Client: The site I am interested in has a tryptophan on a helix, with leucines close by along the chain. The target is an SsgA family sporulation/cell division regulator from Streptacidiphilus neutrinimicus, and the binder is a 90-residue minibinder.

Target sequence: MVLEDRVTVTVHSETSGRFSLLCTLRYSPADPYAVQLLFPRLVAHTKPNAWSFSRELLTAGLEGPAGLGDVRVRPAADDQVAMTLYGKNGTATLTVNADRLRSFLLLTQGAVPPGTESRLIDWDLLSEQLSSHTS

Starting design: MAEVKIEVNIVKNKKGRIVRADVLFYVRKNKDAPYEQFFKLTFENENPDQSATEAITLHQGRDAAKEGKKLLEKMGYKVEIEEKEKEEEQ

The predicted pose of the binder on its target:
């Protein structure tokens, strides 16, 4: 049950300026910790262009500044959420409508409630292995 | 009383990027017995060059340890979680 929503993402790049793209938010229960942002394939860009973000980090970033490593997510002006990526070649910032992201995350939470993401782990196998060590 | 230790090993490459989380489960029959590993989970970061993916791997490892602890405590075990950082071997 893959969830998708089309969203406008504005890119703020030091080298390419400001521009907007129609992107896809994607979520799969098979990878329940991640939300993907898919960029349209352009003729000048031959590589598939997808970014994976922590669902937890995106959720936190809607309510206030959040980050881990080279990624920062925060509320921004005009009902936007900003995702800033720090790298060797400079900083890139993506903005997306906060209500659209929030609505998408809520759909993902209905599909896989937070705290249940580990249901894909074979806990029965763990119990089996434990029994062989304690009997 | 049997005890379980869960180790969350956060493995980083030489550039300091998280490349995987290993969650190791150990059991001992009592305080005087050695721990023996009985289960392991590995969460690979398939794209460590994309900086946004580190939080995913970290959350996978930590959440697996938390859920494993809950399950094992319901089964009657005393469970502790330790988190460690390790450097990836060449």
């Amino acid at each position: 049950m893959v969830l998708e929503d089309r969203v406008t993402v504005t890119v703020h790049s030091e080298t390419s300026g400001r521009f907007s793209l129609l992107c896809t938010l994607r979520y799969s229960p098979a990878d329940p910790y991640a939300v993907q942002l898919l960029f349209p394939r352009l003729v000048a860009h031959t590589k598939p262009n997808a970014w994976s973000f922590s669902r937890e980090l995106l959720t936190a970033g809607l309510e206030g500044p959040a980050g881990l490593g080279d990624v920062r997510v925060r509320p921004a002006a005009d009902d936007q959420v900003a995702m800033t990526l720090y790298g060797k070649n400079g900083t890139a910032t993506l903005t997306v409508n906060a209500d659209r992201l929030r609505s998408f995350l809520l759909l993902t939470q209905g599909a896989v409630p937070p705290g249940t993401e580990s249901r894909l782990i074979d806990w029965d196998l763990l119990s089996e292995q434990l029994s062989s060590h304690t009997s | 009383m049997a005890e379980v230790k869960i180790e969350v090993n956060i493995v980083k490459n030489k550039k300091g990027r998280i490349v995987r989380a290993d969650v190791l489960f150990y059991v001992r029959k009592n305080k005087d017995a050695p721990y023996e590993q009985f289960f392991k989970l590995t969460f690979e970061n398939e794209n460590p060059d994309q900086s946004a993916t580190e939080a995913i791997t970290l959350h996978q490892g930590r959440d697996a340890a938390k859920e494993g602890k809950k399950l094992l405590e319901k089964m009657g075990y005393k469970v502790e979680i330790e988190e460690k950082e390790k450097e990836e071997e060449q």

Consultant: That is the target's Trp123, which meets the binder's helix. The binder's strands cover the target's Leu126 and Leu130, while the start of its helix lies against the target strand carrying Trp51 and Phe53. Every structure and outcome here comes from prediction, with nothing measured at the bench.

Client: What happens with Phe38Asn, Leu41Pro and Leu71Ile in the binder?

Consultant: By the model, this mutant is far less likely to bind than the starting design, and it has no reliable pose. Originally, Phe38 lies against the target's Leu126, Gln129, Leu130 and His133, Leu41 against Ile121, and Leu71 against Trp123. Asparagine gives up a broad nonpolar face and proline disrupts strands, so either could be responsible.

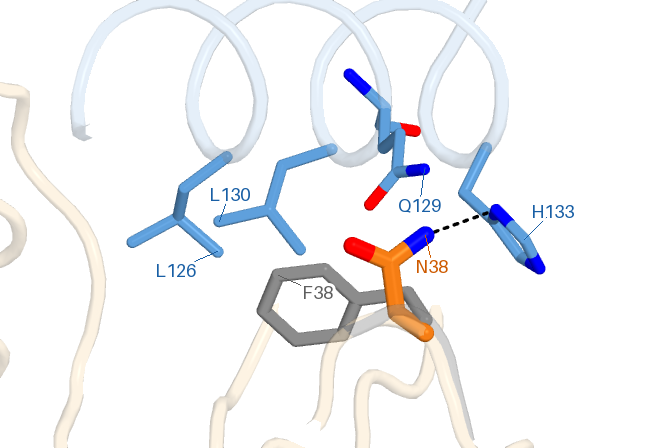
Phe38Asn beside the target's Leu126, Gln129, Leu130 and His133, with the old side chain gray, the new one orange and target residues blue. Dashes in these pictures mark polar contacts in a single prediction; the text follows the consensus of the predictions, so the two can differ.

Client: And Phe38Gln, Phe39Met and Ala52Gly?

Consultant: Binding is again far less likely, with no dependable placement predicted. The starting design rests Phe39 on the target's Leu125 and Leu126, and Ala52 on Trp51 and Phe53. Flexible chains replace both neighbouring rings, and glycine may loosen the binder's helix.

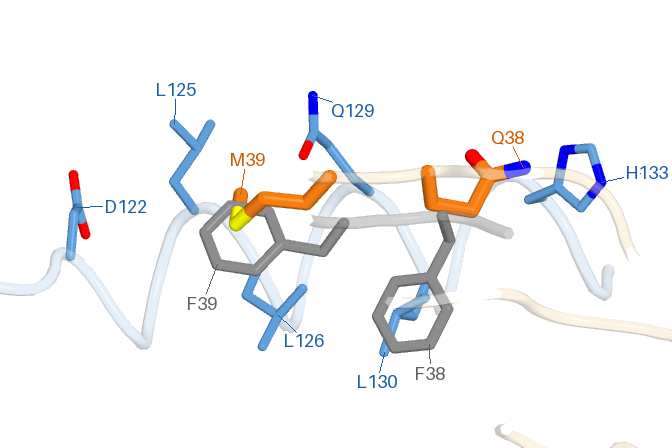
Phe38Gln and Phe39Met with the target's Leu125, Leu126, Gln129, Leu130 and His133.

Client: How about Phe38Tyr, Ile56Val and Leu72Gly?

Consultant: The model rates this far less likely to bind and cannot settle on a complex. Ile56 normally covers the target's Ala34, Ser52, Phe53 and Ser54, and Leu72 touches Leu126. Shrinking both probably leaves gaps, so I cannot single out the hydroxyl added at 38.

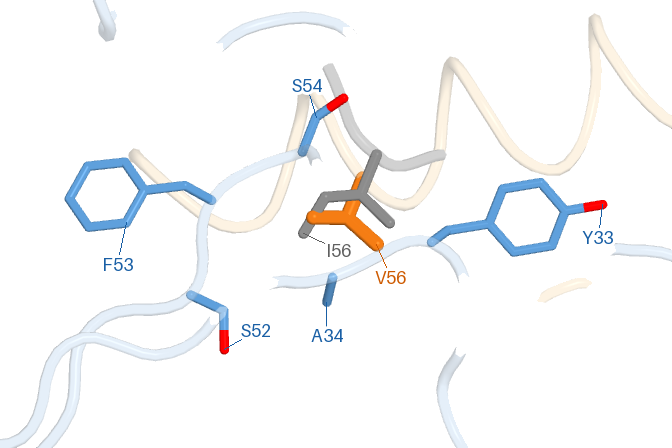
Ile56Val among the target's Ala34, Ser52, Phe53 and Ser54.

Client: What of Glu36Leu, Ile56Leu and Asp63Val?

Consultant: They make predicted binding far less likely, leaving the pose uncertain. Glu36 only grazes the target's His133, but Asp63 hydrogen-bonds to Tyr33, which a valine side chain cannot do. Leucine also branches differently from Ile56 and may fit less snugly.

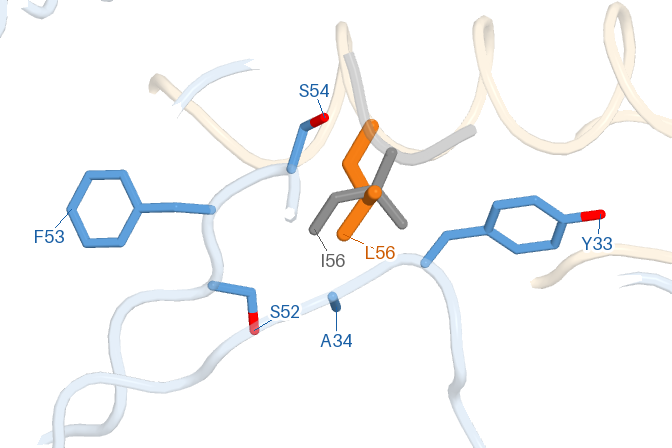
Ile56Leu near the target's Tyr33, Ala34, Phe53 and Ser54.

Client: Next, Leu41Ile, Ala52Ser and His59Glu.

Consultant: This mutant is more likely to bind, by the model, and becomes the best design so far. Ile41 keeps the contact with the target's Ile121. The binder's Ser52 still touches Trp51 and Phe53 and adds a hydrogen bond to the backbone of the target's Ser52. Glu59 stays against the target's Tyr33 and Glu56 and gains a hydrogen bond to Ser54. The new bonds plausibly outweigh repulsion from Glu56, though no substitution is isolated. All three carry forward.

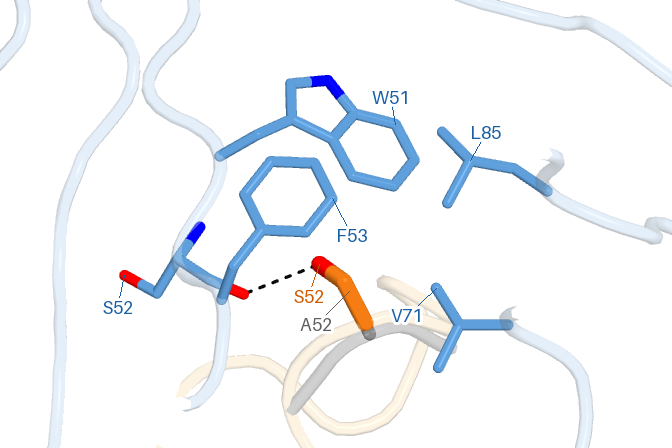
Ala52Ser beside the target's Trp51, Ser52 and Phe53.

Client: On that design, what do Phe25Asp and Ala55Phe do?

Consultant: They leave it far less likely to bind, and the model finds no trustworthy arrangement. Phe25 rests on the target's Leu126, a poor neighbour for a charged aspartate. Ala55 sits against the target's Leu68, where a ring may be too bulky.

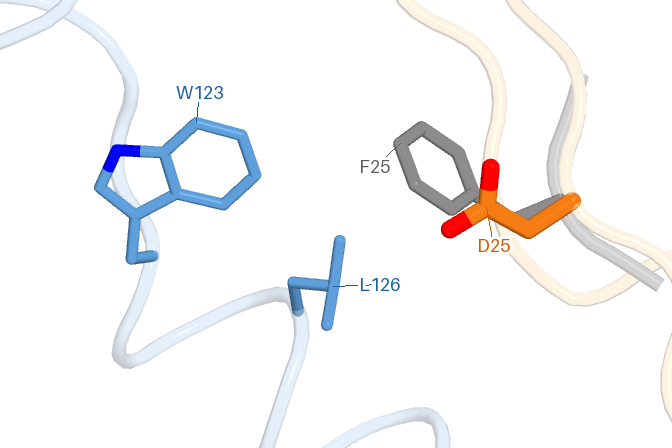
Phe25Asp, laid onto the earlier design's pose, with the target's Trp123 and Leu126.

Client: And Phe39Val, Gln50Met and Leu71Asp?

Consultant: Far less likely to bind, says the model, with no firm pose. Valine has less reach than Phe39, which spans the target's Leu125, Leu126 and Gln129. Methionine cannot replace Gln50's hydrogen bonds to the backbone of the target's Ala50 and Ser52, and aspartate puts charge where Leu71 meets Trp123.

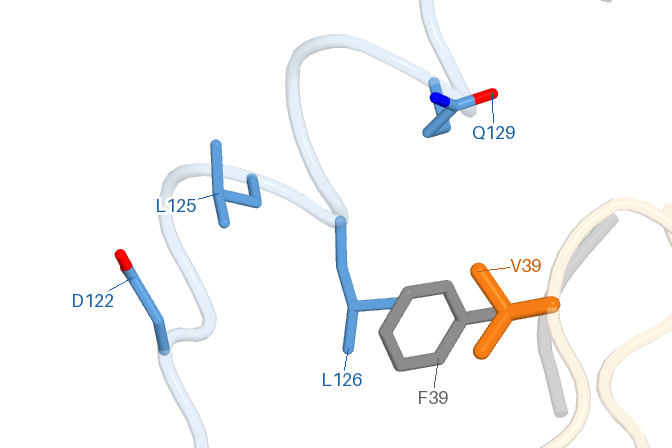
Phe39Val near the target's Leu125, Leu126 and Gln129.

Client: What about Phe39Tyr, Gln50Asn and Ala64Ser?

Consultant: In the model, binding becomes far less likely. Tyr39 keeps the phenylalanine's partners, and Ser64, like alanine, just brushes the target's Ile121 and Trp123. Asn50 still touches the target's Trp51 but loses the backbone hydrogen bonds. I suspect its amide falls short, although the tyrosine hydroxyl could also cost something.

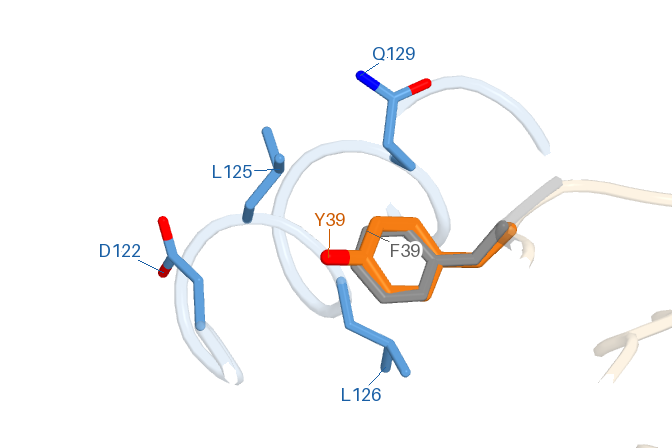
Phe39Tyr with the target's Asp122, Leu125, Leu126 and Gln129.

Client: How do Gln37Asp and Leu58Met fare?

Consultant: The mutant is predicted to be less likely to bind. Position 37 keeps its backbone hydrogen bond to the target's His133, whereas Met58 only skims the target's Leu68, which Leu58 sits against. Looser packing is a possible cause, as is aspartate's poor fit to strands.

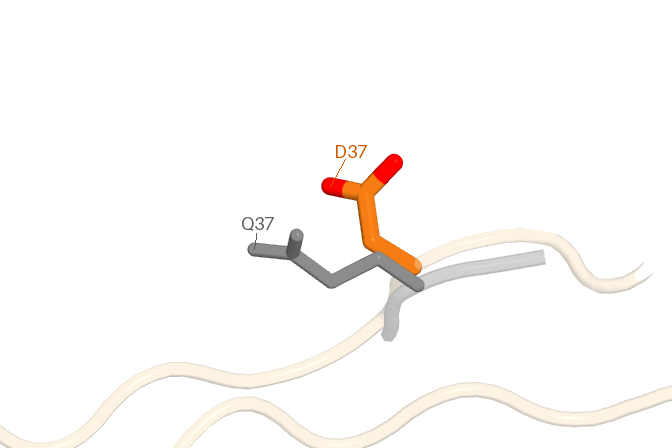
Gln37Asp, with no target residue close enough to be drawn.

Client: Suppose Arg17Lys comes with Ala64Ser.

Consultant: The modelled chance of binding is about the same, and neither is kept. Lysine preserves arginine's salt bridge to the target's Asp70, and Ser64 remains in faint contact with Ile121 and Trp123, now also Ser118. That suggests Ala64Ser contributes little to the earlier drop with Phe39Tyr and Gln50Asn.

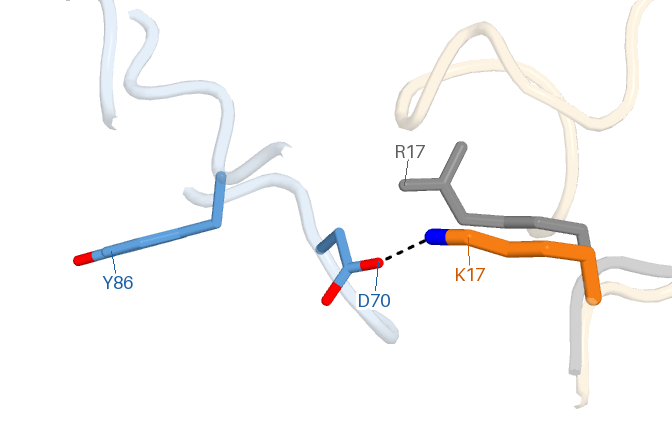
Arg17Lys beside the target's Asp70 and Tyr86.

Client: Then Lys15Glu, Ala55Gln and Met75Tyr?

Consultant: The model finds this about as likely to bind, so the best design so far stands. Glu15 removes a like charge near the target's Lys88 but finds no lasting partner. Gln55 touches the target's Ser54 as well as Leu68, and Tyr75 hydrogen-bonds to Ser127, which methionine only grazes. The binder's Leu58 loses Leu68, however, so gains and losses may cancel.

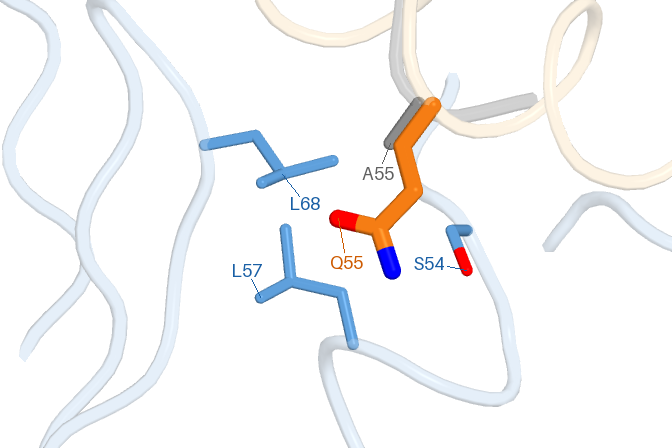
Ala55Gln with the target's Ser54, Leu57 and Leu68.

Client: What follows from Phe38His, Ala64Leu and Leu71Phe?

Consultant: A mutant far less likely to bind, which the model cannot place reliably. Histidine offers the target's Leu126 and Leu130 a smaller, more polar ring. The other substitutions both add bulk beside the target's Trp123 and may crowd it.

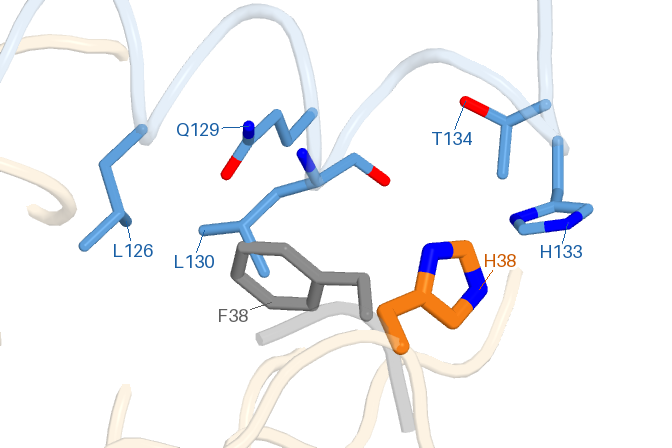
Phe38His near the target's Leu126, Gln129, Leu130 and His133.

Client: And Phe25Trp with Ala64Gln?

Consultant: This pair is far less likely to bind, by the model. Trp25 still meets the target's Leu126, while Gln64 brushes Ser118 and Ile121 and loses alanine's light touch on Trp123. Such small shifts do not explain the drop, though both side chains are larger.

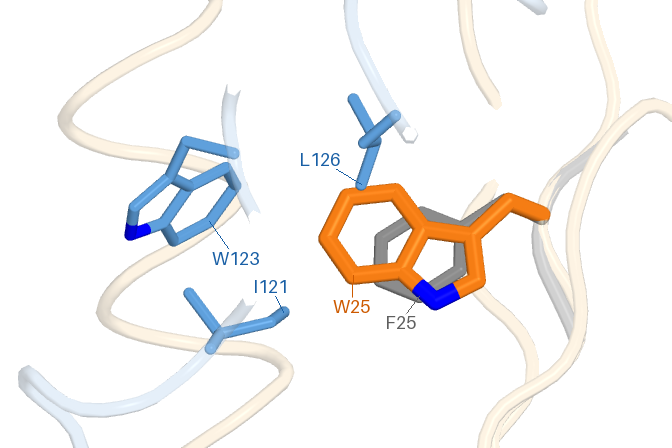
Phe25Trp with the target's Ile121, Trp123 and Leu126.

Client: How about Phe38Ile, Glu54Asp and Leu72Met?

Consultant: Predicted binding is less likely. Ile38 retains the target's Gln129, Leu130 and His133 but loses Leu126, and the binder's Phe39 loses Gln129. Asp54 no longer sits close to the like-charged Asp70 of the target. Met72, firmer than leucine here, joins Met75 on the target's Leu130, and the binder's Ala2 and Tyr77 reach Thr134. Those gains apparently fail to compensate, perhaps because the ring's coverage matters more.

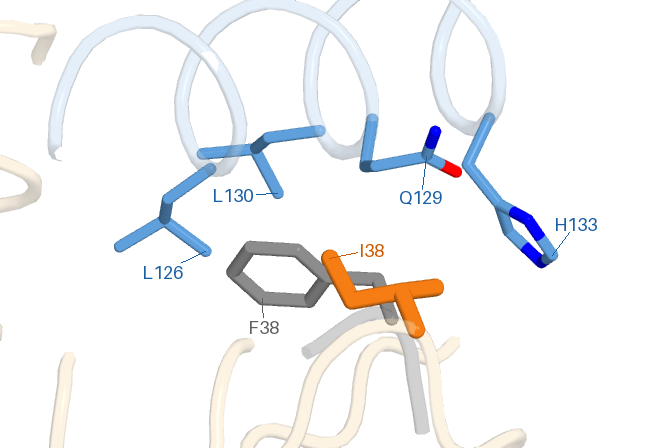
Phe38Ile beside the target's Leu126, Gln129, Leu130 and His133.

Client: What do you make of Gln50Glu and Leu71Tyr?

Consultant: By the model, they make the design less likely to bind. Tyr71 stays on the target's Trp123, hydrogen-bonds to its backbone and adds Leu126 and Ser127, which the binder's Met75 also now contacts. But Glu50 loses its hydrogen bonds and hardly meets the target's Ala50 and Trp51. Glutamate lacks glutamine's hydrogen-bond donor, which may be the greater loss.

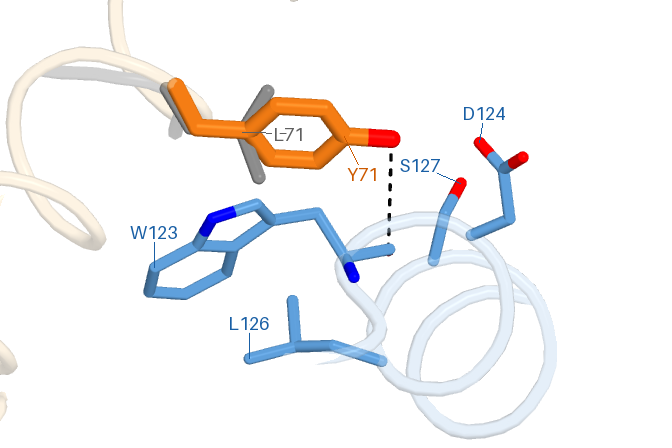
Leu71Tyr with the target's Trp123, Leu126 and Ser127.

Client: And Ser52Ala, Thr53Ala and Gly68Gln?

Consultant: Binding is far less likely, and no clear pose is predicted. Alanine gives up the serine's bond to the target backbone, yet the starting design holds a pose with alanine there. Thr53 only grazes the target's Ser52, and Gly68 its Trp123. I suspect glutamine has no room where glycine sits.

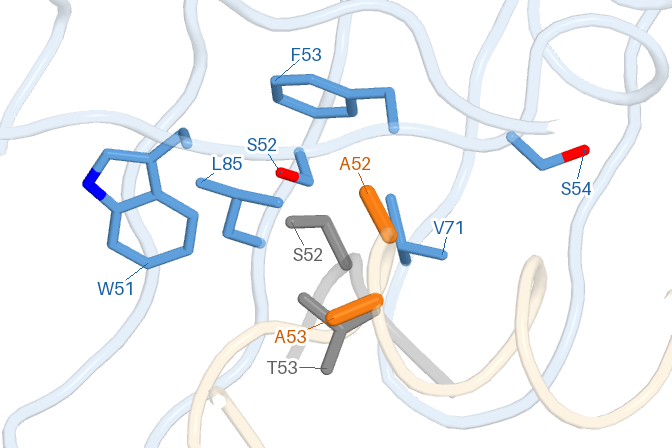
Ser52Ala and Thr53Ala, laid onto the earlier design's pose, near the target's Trp51, Ser52 and Phe53.

Client: What happens with Glu59Asp and Asp63Arg?

Consultant: The model considers this mutant less likely to bind. Arg63 trades a like charge near the target's Glu117 for a salt bridge with Glu56, but loses the hydrogen bond to Tyr33. Asp59 keeps its bond to the target's Ser54 yet no longer packs against Tyr33 or Glu56. Although the binder's Ile56 now touches Tyr33, the original hold on that tyrosine seems worth more than better charge pairing.

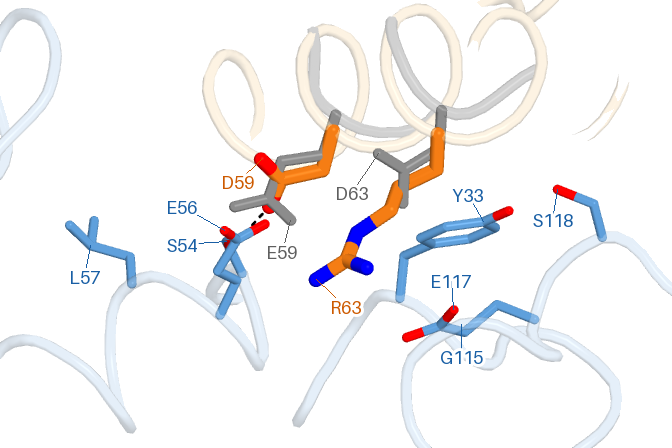
Glu59Asp and Asp63Arg with the target's Tyr33, Ser54, Glu56 and Glu117.

Client: And Phe38Tyr, Glu54Asp and Leu58Arg?

Consultant: These are far less likely to bind, and the modelled placement is unreliable. Arginine brings charge to where Leu58 meets the target's Leu68, and tyrosine adds a hydroxyl near Leu126 and Leu130. Either could be costly. Glu54Asp, near the target's Asp70, also occurs in a mutant that keeps its pose, making it a weaker suspect.

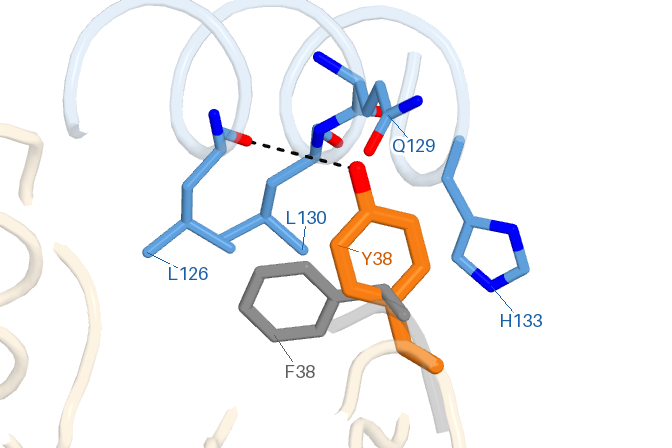
Phe38Tyr near the target's Leu126, Gln129, Leu130 and His133.

Client: What about Glu36Lys and Glu67Asp?

Consultant: This mutant is more likely to bind, by the model, and both substitutions are kept. Lys36, like glutamate, only brushes the target's His133. Asp67 stays against the target's Trp123 and adds a hydrogen bond to Ser118, while the binder's Ser51 gains one to the backbone of the target's Asp70. The shorter acid may be better positioned, though the charge reversal at 36 could contribute.

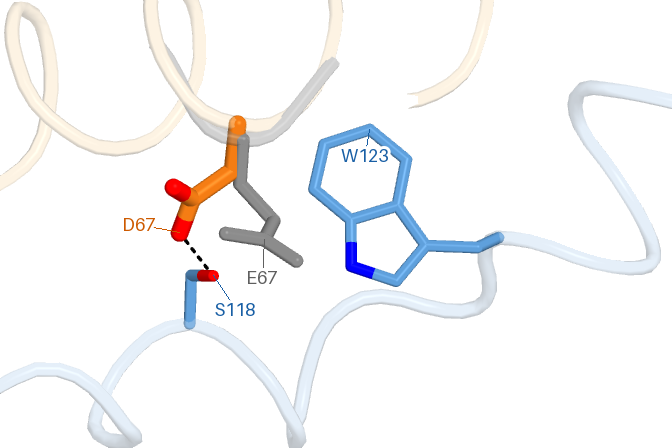
Glu67Asp beside the target's Ser118 and Trp123.

Client: Which design comes out best overall?

Consultant: That one, combining Glu36Lys, Leu41Ile, Ala52Ser, His59Glu and Glu67Asp. The model places it confidently and finds it far more likely to bind than the starting design.

Final design: MAEVKIEVNIVKNKKGRIVRADVLFYVRKNKDAPYKQFFKITFENENPDQSSTEAITLEQGRDAAKDGKKLLEKMGYKVEIEEKEKEEEQ

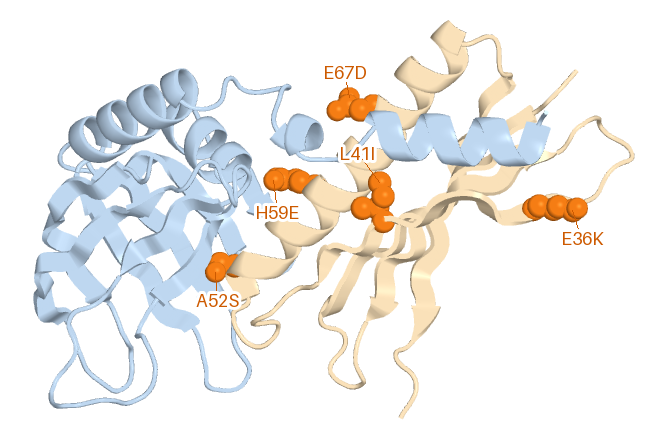
The final complex, with the target pale blue, the binder pale orange and side chains that differ from the start as orange spheres.

Client: So what does this target want from a binder?

Consultant: The predictions favor a nonpolar core flanked by well-placed hydrogen bonds, though grouped substitutions leave individual roles as inferences. Keep binder phenylalanines at 25, 38 and 39 over the target helix around Leu126, with Ile41 on Ile121 and Leu71 on Trp123. Ile56 should cover the target's Phe53, and Leu58 its Leu68.

For polar contacts, they favor binder Gln50 and Ser52 against the target's strand backbone, Glu59 at Ser54, Asp63 at Tyr33, Asp67 at Ser118, and a positive side chain at 17 facing Asp70. Avoid charged or small side chains in the nonpolar core, bulk at binder positions 64 and 68 beside the target's Trp123, and giving up the hydrogen bonds of Gln50 or Asp63 for extra contacts elsewhere.